# Designing a minibinder for a growth inhibitor

The target is a growth inhibitor from the Bacteroidota/Chlorobiota group.

Target sequence: MTNYKFGDVVLVAFPFTNLTKAKKRPALVLLDSKDDDIITCRITSQICNSKYDITISNWTHCGLLSPSWIRLHKIATIQKNKIDKTLGNLTVTDLIFVKQTINKLIIE

Starting binder sequence: QEEIERYKLTEEQEEAVARFFGGSRRKARRALRRARRRYRRNPGEYAAYLKLLILYAIRAARRAQ

Backbone model:
Amino acid sequence: MTNYKFGDVVLVAFPFTNLTKAKKRPALVLLDSKDDDIITCRITSQICNSKYDITISNWTHCGLLSPSWIRLHKIATIQKNKIDKTLGNLTVTDLIFVKQTINKLIIE
Amino acid sequence: QEEIERYKLTEEQEEAVARFFGGSRRKARRALRRARRRYRRNPGEYAAYLKLLILYAIRAARRAQ
């Protein structure tokens, strides 16, 4: 069983509804449940600015191809078998913002 | 409604979450009400939020030991 860690950036494969193509999207690993699942949140290349959105400062370091944002409130449980590969991991600086935003999401 | 009920916390989980909010069950309930409103049209996101909250609270309790 592959384990992932907080801050890993993974590529997740989703089938389209027409079932002829899979859509692959990046996601941020928030927590590995140490079972078949991980808890992730959405990464998007579309600009967003809610209080739960974080600009990734060094997207090339974590294996992303374009400027990207973390949508911390868009949480999903993903089966590990849907993970195509690990693209990289966030920098320490970005992880500080992620931790702060997680606290905001949980406490507020 | 039935999907929300699937995500009820165990007694141990409720205790861990309450400790995370400084022992305040009132604050914990308020946070859960906000989360239910936030995710009211997406029960899968709510379930993921709850799992994150519970595991985060348990990990915080273990670090305090």

All structures and binding outcomes here are computed predictions, untested by experiment.

## Helix 4 and a neighbour on helix 2

Q: Is complex formation with the target favoured or disfavoured by Tyr56Trp?

A: Favoured, in the prediction. Tyr56, on binder helix 4, rests against the target's Ile102 and Ile106. Tryptophan keeps both, reaches Phe6, Leu31 and Lys99, and hydrogen-bonds to Asn103. Elsewhere, binder Arg38 gains a hydrogen bond to the target's Leu105 backbone, and binder Leu53 meets Ile106. The larger ring probably covers this mostly nonpolar patch more fully. This variant becomes the working design.

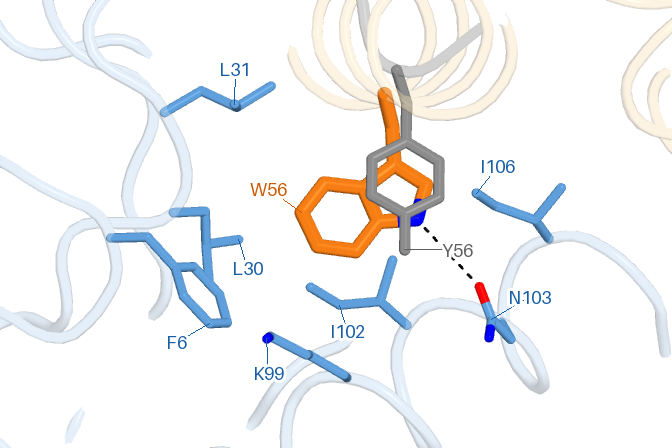
Tyr56Trp near target Phe6, Ile102, Asn103 and Ile106, with the old side chain gray, the new one orange and target residues blue. Only one of the repeated predictions is pictured each time, with dashes for its possible hydrogen bonds; a bond that most other predictions lack is treated as absent in the text.

Q: Does the Glu45Gln variant still hold onto the target as well as before?

A: No, it is predicted to hold on far less well. Glu45, on helix 4, lies against the target's Lys74; with glutamine, no reliable complex emerges. The two side chains are similar in size, so losing the negative charge beside a lysine is a plausible cause. Glu45 stays.

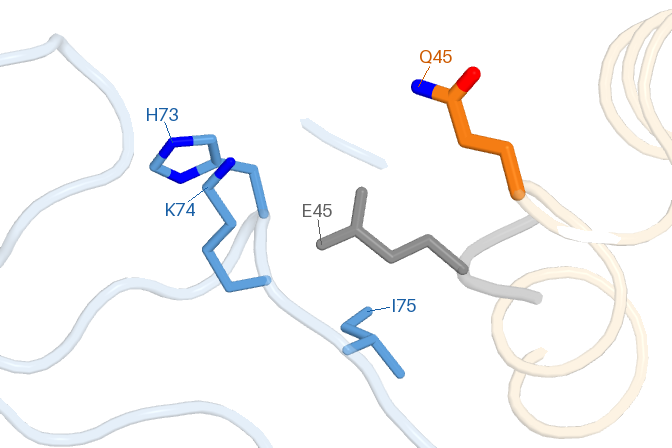
Glu45Gln beside target His73, Lys74 and Ile75.

Q: Does Ile58Arg bring about stronger binding than that of the working design?

A: Yes, stronger binding is predicted. Neither residue at this helix 4 position touches the target consistently, so the contacts do not explain the gain. Arginine may simply suit an exposed helical surface better. It joins Trp56 in the working design.

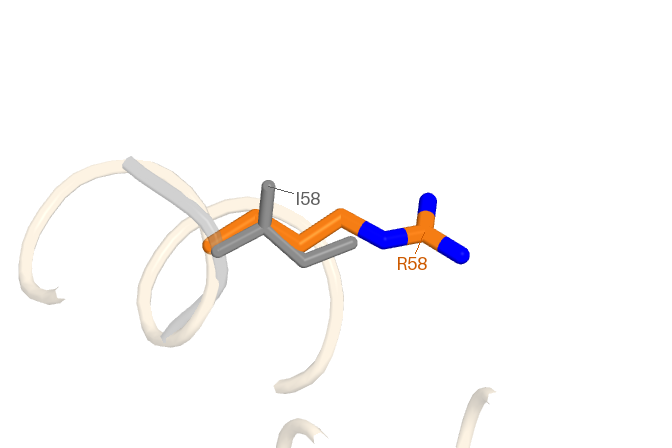
Ile58Arg, with no target residue close enough to draw.

Q: Relative to the working design, is the Phe21Tyr variant a tighter or a looser binder?

A: Much looser, as modelled. Phe21, on helix 2, packs against the target's Ile106 and Ile107. Tyrosine keeps Ile107 but trades packing on Ile106 for a hydrogen bond to its backbone, while binder Glu45 loses touch with target Lys74. Close nonpolar fit seems to matter more here than an added hydrogen bond. Phe21 is kept.

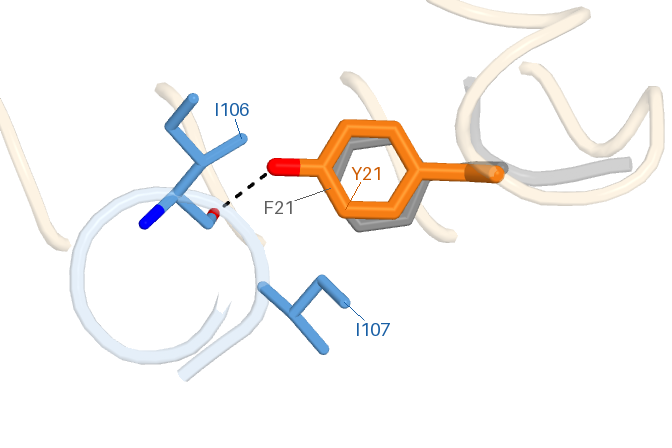
Phe21Tyr beside target Ile106 and Ile107.

Q: What is the net effect on binding when the working design acquires Tyr49Phe?

A: Essentially none is predicted. Tyr49, on helix 4, sits against the target's Ile75 and Leu105, and phenylalanine keeps these and adds Ile106. The hydroxyl appears dispensable among these nonpolar neighbours. The working design retains tyrosine for now.

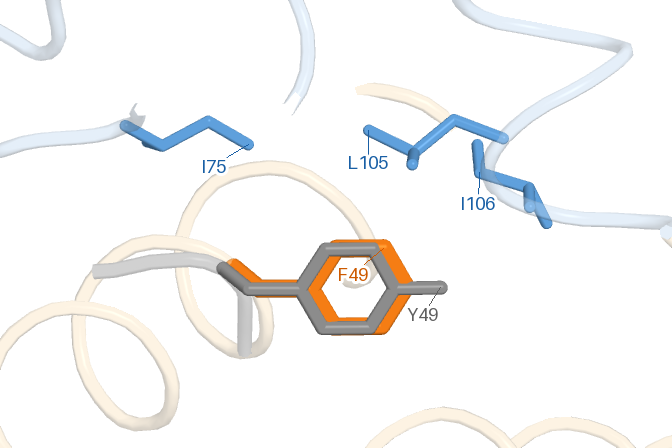
Tyr49Phe among target Ile75, Leu105 and Ile106.

## Across the face of helices 2, 3 and 4

Q: How would Phe20Tyr + Tyr39Ser + Glu45Gln + Arg59Glu change the binder's engagement with the target?

A: Predicted engagement weakens sharply, and the binder finds no dependable placement. In the working design, Phe20 on helix 2 covers target Ile106 and Ile107, Tyr39 on helix 3 hydrogen-bonds to the His73 backbone, and Arg59 on helix 4 grazes Leu31. Glu45Gln is damaging alone, so the other mutations cannot be judged from this result. None is kept.

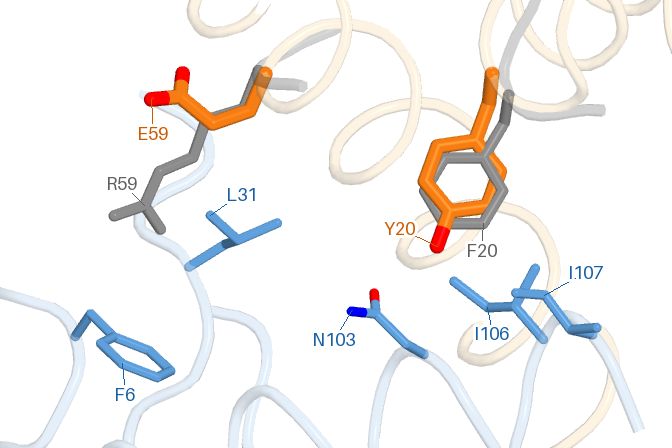
Phe20Tyr and Arg59Glu, laid onto the earlier design's pose, near target Leu31, Ile106 and Ile107.

Q: Is complex formation favoured or disfavoured by Phe21Leu + Arg38Met + Glu45Gln + Ala48Ser?

A: Strongly disfavoured, according to the model, which yields no convincing complex. Methionine cannot reproduce the hydrogen bond from Arg38, on helix 3, to the target's Leu105 backbone. Serine adds polarity where Ala48, on helix 4, fits against target Ile75 and Ala76, and leucine removes the Phe21 ring. Again, Glu45Gln could suffice to explain the loss. The variant is dropped.

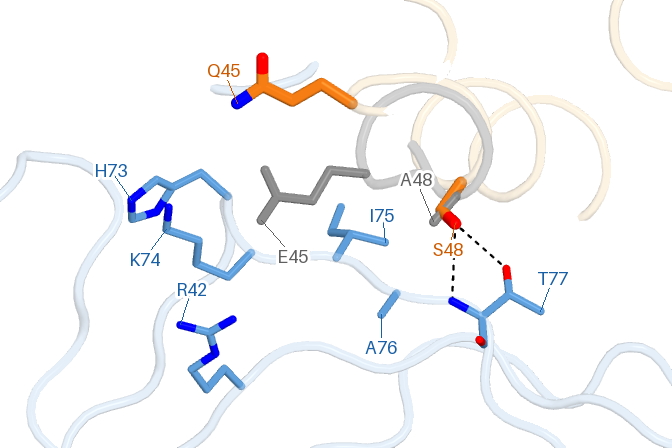
Ala48Ser and Glu45Gln near target Lys74, Ile75 and Ala76.

Q: Does the Tyr49Gln + Lys51Glu + Leu53Ile + Leu55Arg variant hold onto the target as well as before?

A: No, its predicted hold is far poorer, with no settled binding position. All these sites lie on helix 4. Lys51 had hydrogen-bonded to target Ser33 and packed on Ile39, while Tyr49 met Ile75 and Leu105, Leu53 met Ile106, and Leu55 met Leu31. Polar groups at 49 and 55 probably suit those greasy partners badly, and Glu51 may be repelled by target Asp35. The effects cannot be separated, and none of the mutations is adopted.

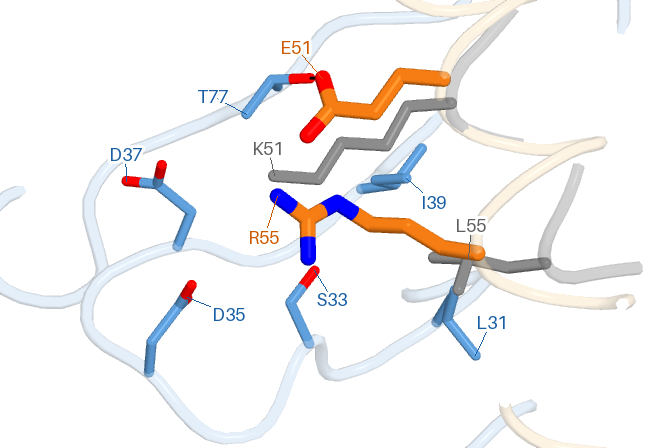
Lys51Glu and Leu55Arg near target Leu31, Ser33, Asp35 and Ile39.

Q: Does Ala31Ile + Arg34Phe + Tyr49Phe + Leu52Met bring about stronger binding?

A: No, modelled binding weakens greatly and the docking becomes uncertain. On helix 3, Ala31 had only brushed target Ile106, while Arg34 hydrogen-bonded to the backbone of Ile107 and Glu108, which a phenyl ring cannot do. On helix 4, Leu52 had nestled among target Leu30, Leu31 and Ile39. Tyr49Phe is tolerated alone, so suspicion falls on the others without singling one out. The working design stands.

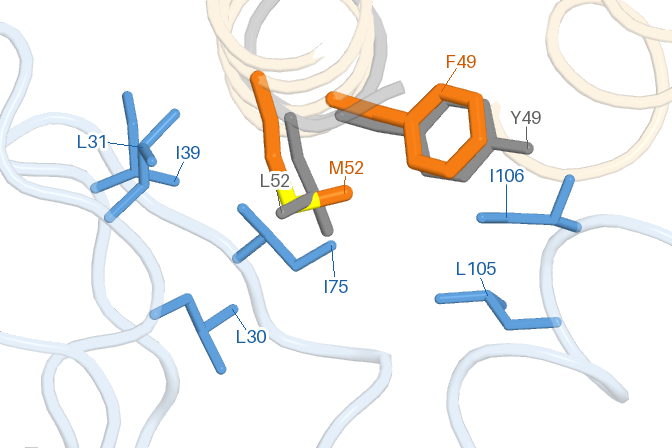
Leu52Met and Tyr49Phe near target Leu30, Leu31, Ile39, Ile75 and Leu105.

## Helices 1 and 2, and the groove by target Ile75

Q: Is the Glu2Ser variant a tighter or a looser binder than the working design?

A: Neither; predicted affinity is about the same. Binder position 2, on helix 1, makes no lasting target contact with either side chain, so its charge seems unimportant here. Glu2 remains.

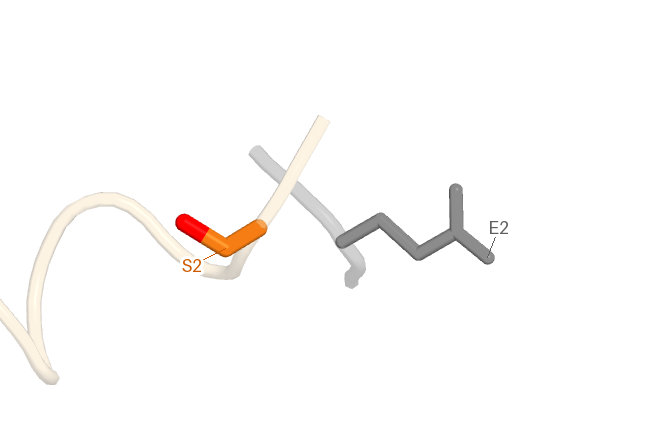
Glu2Ser, with the old binder laid onto the new pose and no target residue near enough to show.

Q: What is the net effect on binding of Val17Ile?

A: No appreciable effect is computed. The mutation adds one carbon to a branched side chain on helix 2, and neither version steadily contacts the target. It is not carried forward.

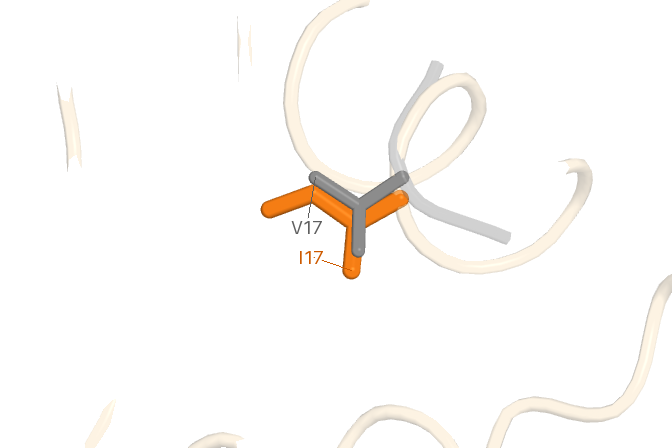
Val17Ile, with no target residue within drawing range.

Q: How would Tyr49Arg change the binder's engagement with the target?

A: It greatly weakens predicted engagement. Arginine touches target Leu105 and Ile106 but gives up Ile75. Binder Arg38 also loses its packing and hydrogen bond with Leu105, and binder Phe20 loses Ile107. Since tyrosine and phenylalanine both serve here, the site apparently prefers an uncharged ring to a flexible, charged chain. Arginine is rejected.

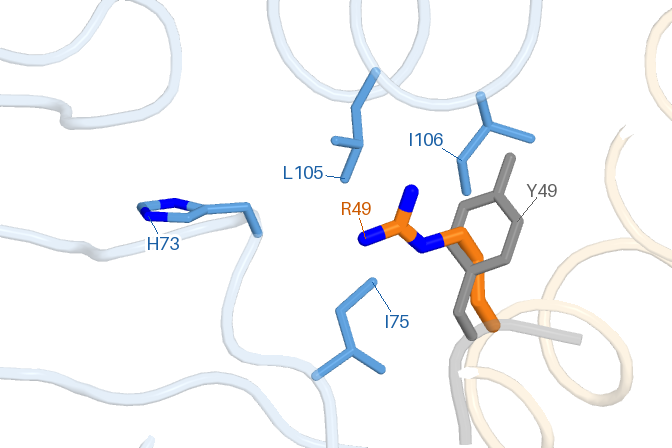
Tyr49Arg near target His73, Ile75, Leu105 and Ile106.

Q: Is complex formation favoured or disfavoured by Ile4Leu + Tyr49Phe + Leu53Phe + Ala60Glu?

A: Favoured, by prediction. Phe49 adds target Ile106 to its contacts with Ile75 and Leu105, Phe53 takes over leucine's packing on Ile106, and binder Arg38 picks up a hydrogen bond to target Tyr52. Positions 4, on helix 1, and 60, on helix 4, have no steady target contact before or after. Neighbouring rings may enclose Ile106 better, but Tyr49Phe was neutral alone and the others are not isolated, so the credit belongs to the set. All of it enters the working design.

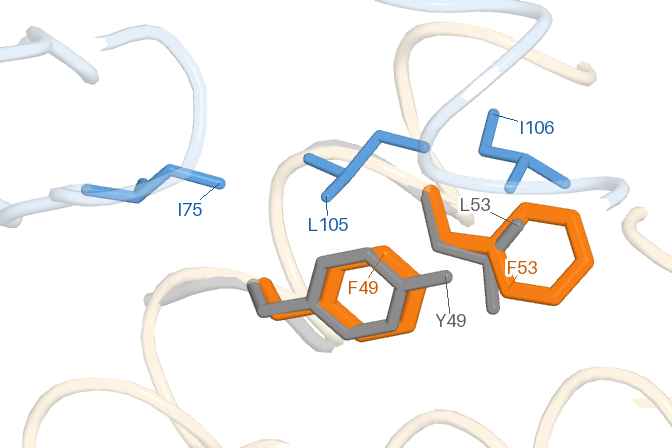
Tyr49Phe and Leu53Phe against target Ile75, Leu105 and Ile106.

## Around target Ile106 and the loop at Lys74

Q: Does the Phe21Leu variant still hold onto the target as well as before?

A: No, it is expected to hold on much less well. Phe21 packs against target Ile106, whereas leucine only skims Ile106 and Ile107, and binder Phe20 loses Ile107 too. Taken with Phe21Tyr, this suggests that the site needs both the reach of a ring and a nonpolar tip. Phenylalanine stays.

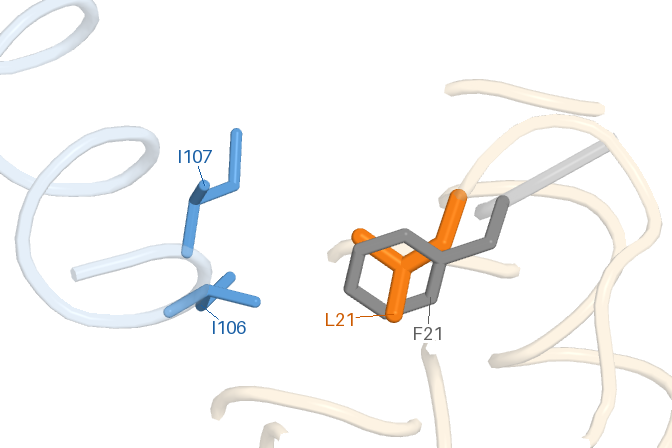
Phe21Leu beside target Ile106 and Ile107.

Q: Does Ala31Tyr + Arg38Lys + Glu45Asp + Phe53Leu bring about stronger binding?

A: No, predicted binding falls steeply, leaving no trustworthy complex. Lysine keeps the charge of Arg38 but lacks the broad guanidinium group suited to bonding both target Tyr52 and the Leu105 backbone. Aspartate keeps the charge of Glu45 with less reach toward Lys74. Beside target Ile106, binder position 31 grows much bulkier and 53 shrinks. Any of these could contribute, and the set is discarded.

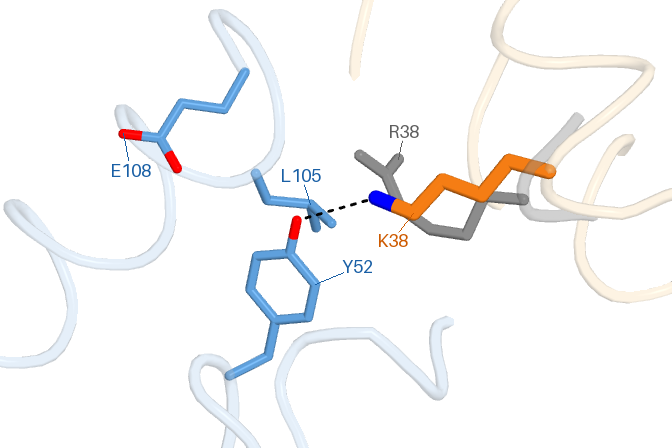
Arg38Lys near target Tyr52, Leu105 and Glu108.

Q: Is the Phe20Ala + Arg38Val + Lys51Leu + Trp56Phe variant a tighter or a looser binder?

A: Far looser in the model, with no well-defined bound arrangement. Alanine removes the ring covering target Ile106 and Ile107, valine forfeits the hydrogen bonds of Arg38, and Phe56 is smaller than tryptophan and cannot bond to target Asn103. Leucine replaces the lysine lying along target Ile39. The losses plausibly add up, though their shares are unknown. The working design is unchanged.

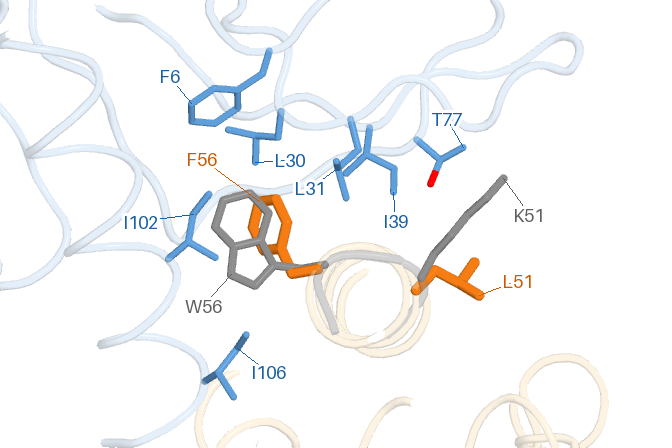
Trp56Phe and Lys51Leu, overlaid on the earlier design's pose, near target Phe6, Ile39, Ile102 and Ile106.

Q: What is the net effect on binding of Tyr39Trp + Phe49Trp + Lys51Phe + Leu52Val?

A: A large net loss is predicted, and the binder has no clear docking site. Tryptophan removes the Tyr39 hydroxyl suited to bonding the target's His73 backbone. Bulkier residues at 49 and 51 may crowd target Ile75 and Ile39, while valine may underfill the space by target Leu30 and Leu31. No one cause is established, and nothing is retained.

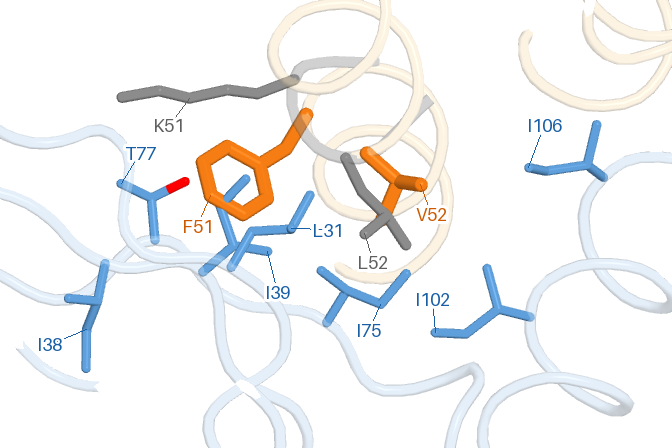
Lys51Phe and Leu52Val, placed on the earlier design's pose, near target Leu31, Ile39 and Ile75.

Q: How would Arg34His + Tyr39Lys + Phe49Ala + Leu55Lys change engagement with the target?

A: It severely weakens computed engagement, and no credible complex forms. Histidine is probably too short to copy the bonds from Arg34 to the target's Ile106 and Ile107 backbone. Lysines replace Tyr39, the partner of target His73, and Leu55, which packs on target Leu31 and Ser33. Alanine strips away the ring at 49. These effects are entangled, and the variant is set aside.

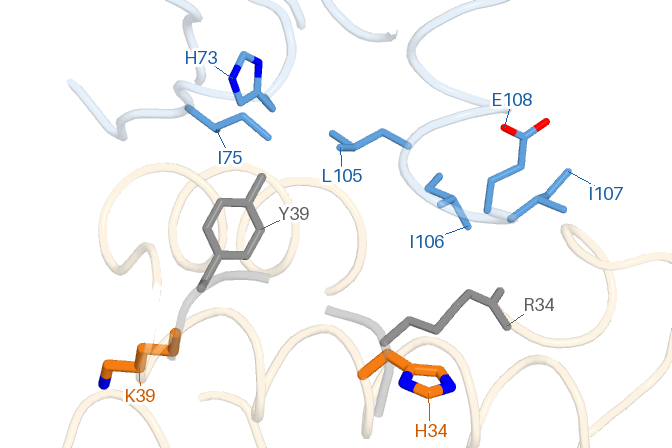
Arg34His and Tyr39Lys, superposed on the earlier design's pose, near target His73, Ile106, Ile107 and Glu108.

Q: Is complex formation favoured or disfavoured by Glu45Trp?

A: Strongly disfavoured, in the prediction. Where glutamate lay against target Lys74, tryptophan brings bulk without charge, and the binder loses its defined placement. As with glutamine, the result is consistent with a need for an acidic partner beside that lysine. Glu45 stays.

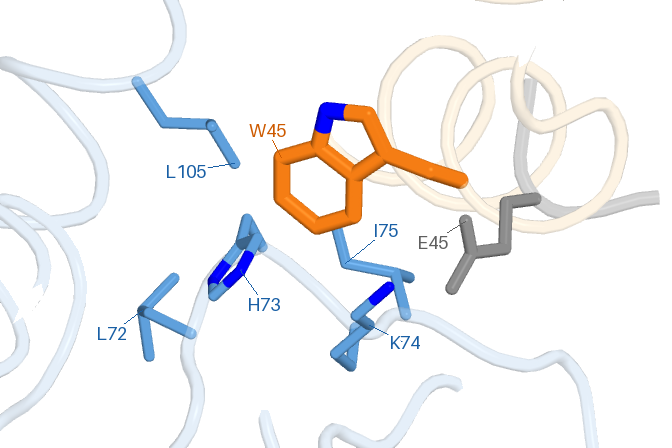
Glu45Trp, laid onto the earlier design's pose, near target His73, Lys74 and Ile75.

## What this target asks of a binder

The best design carries Ile4Leu + Tyr49Phe + Leu53Phe + Tyr56Trp + Ile58Arg + Ala60Glu. It is predicted to bind far better than the starting design, with a confidently modelled interface.

Final binder sequence: QEELERYKLTEEQEEAVARFFGGSRRKARRALRRARRRYRRNPGEYAAFLKLFILWARREARRAQ

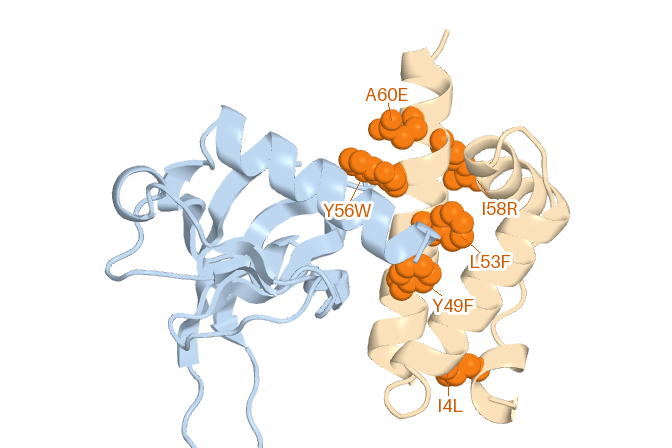
The whole final complex, with the target pale blue, the binder pale orange and side chains that differ from the start shown as orange spheres.

The predictions favor a nonpolar core around the target's Ile106, supplied by binder Phe20, Phe21, Phe49, Phe53 and Trp56. Single mutations support tryptophan at 56, phenylalanine at 21, and either phenylalanine or tyrosine at 49. Binder Ala48, Leu52 and Leu55 extend the packing toward target Ala76, Ile39 and Leu31, with Lys51 and Arg59 alongside.

At the rim, the predictions favor glutamate at 45, beside target Lys74. Binder Arg34, Arg38 and Tyr39 supply hydrogen bonds, mainly to the target's backbone, and look worth keeping, although they were only changed in groups. Away from the interface, arginine is preferred to isoleucine at 58, while the modest changes at 2 and 17 matter little.

The predictions argue against removing the charge at 45, putting arginine at 49, and giving position 21 either a hydroxyl or a smaller side chain. Changing several rim and core contacts at once is also risky, as it repeatedly costs the modelled complex altogether.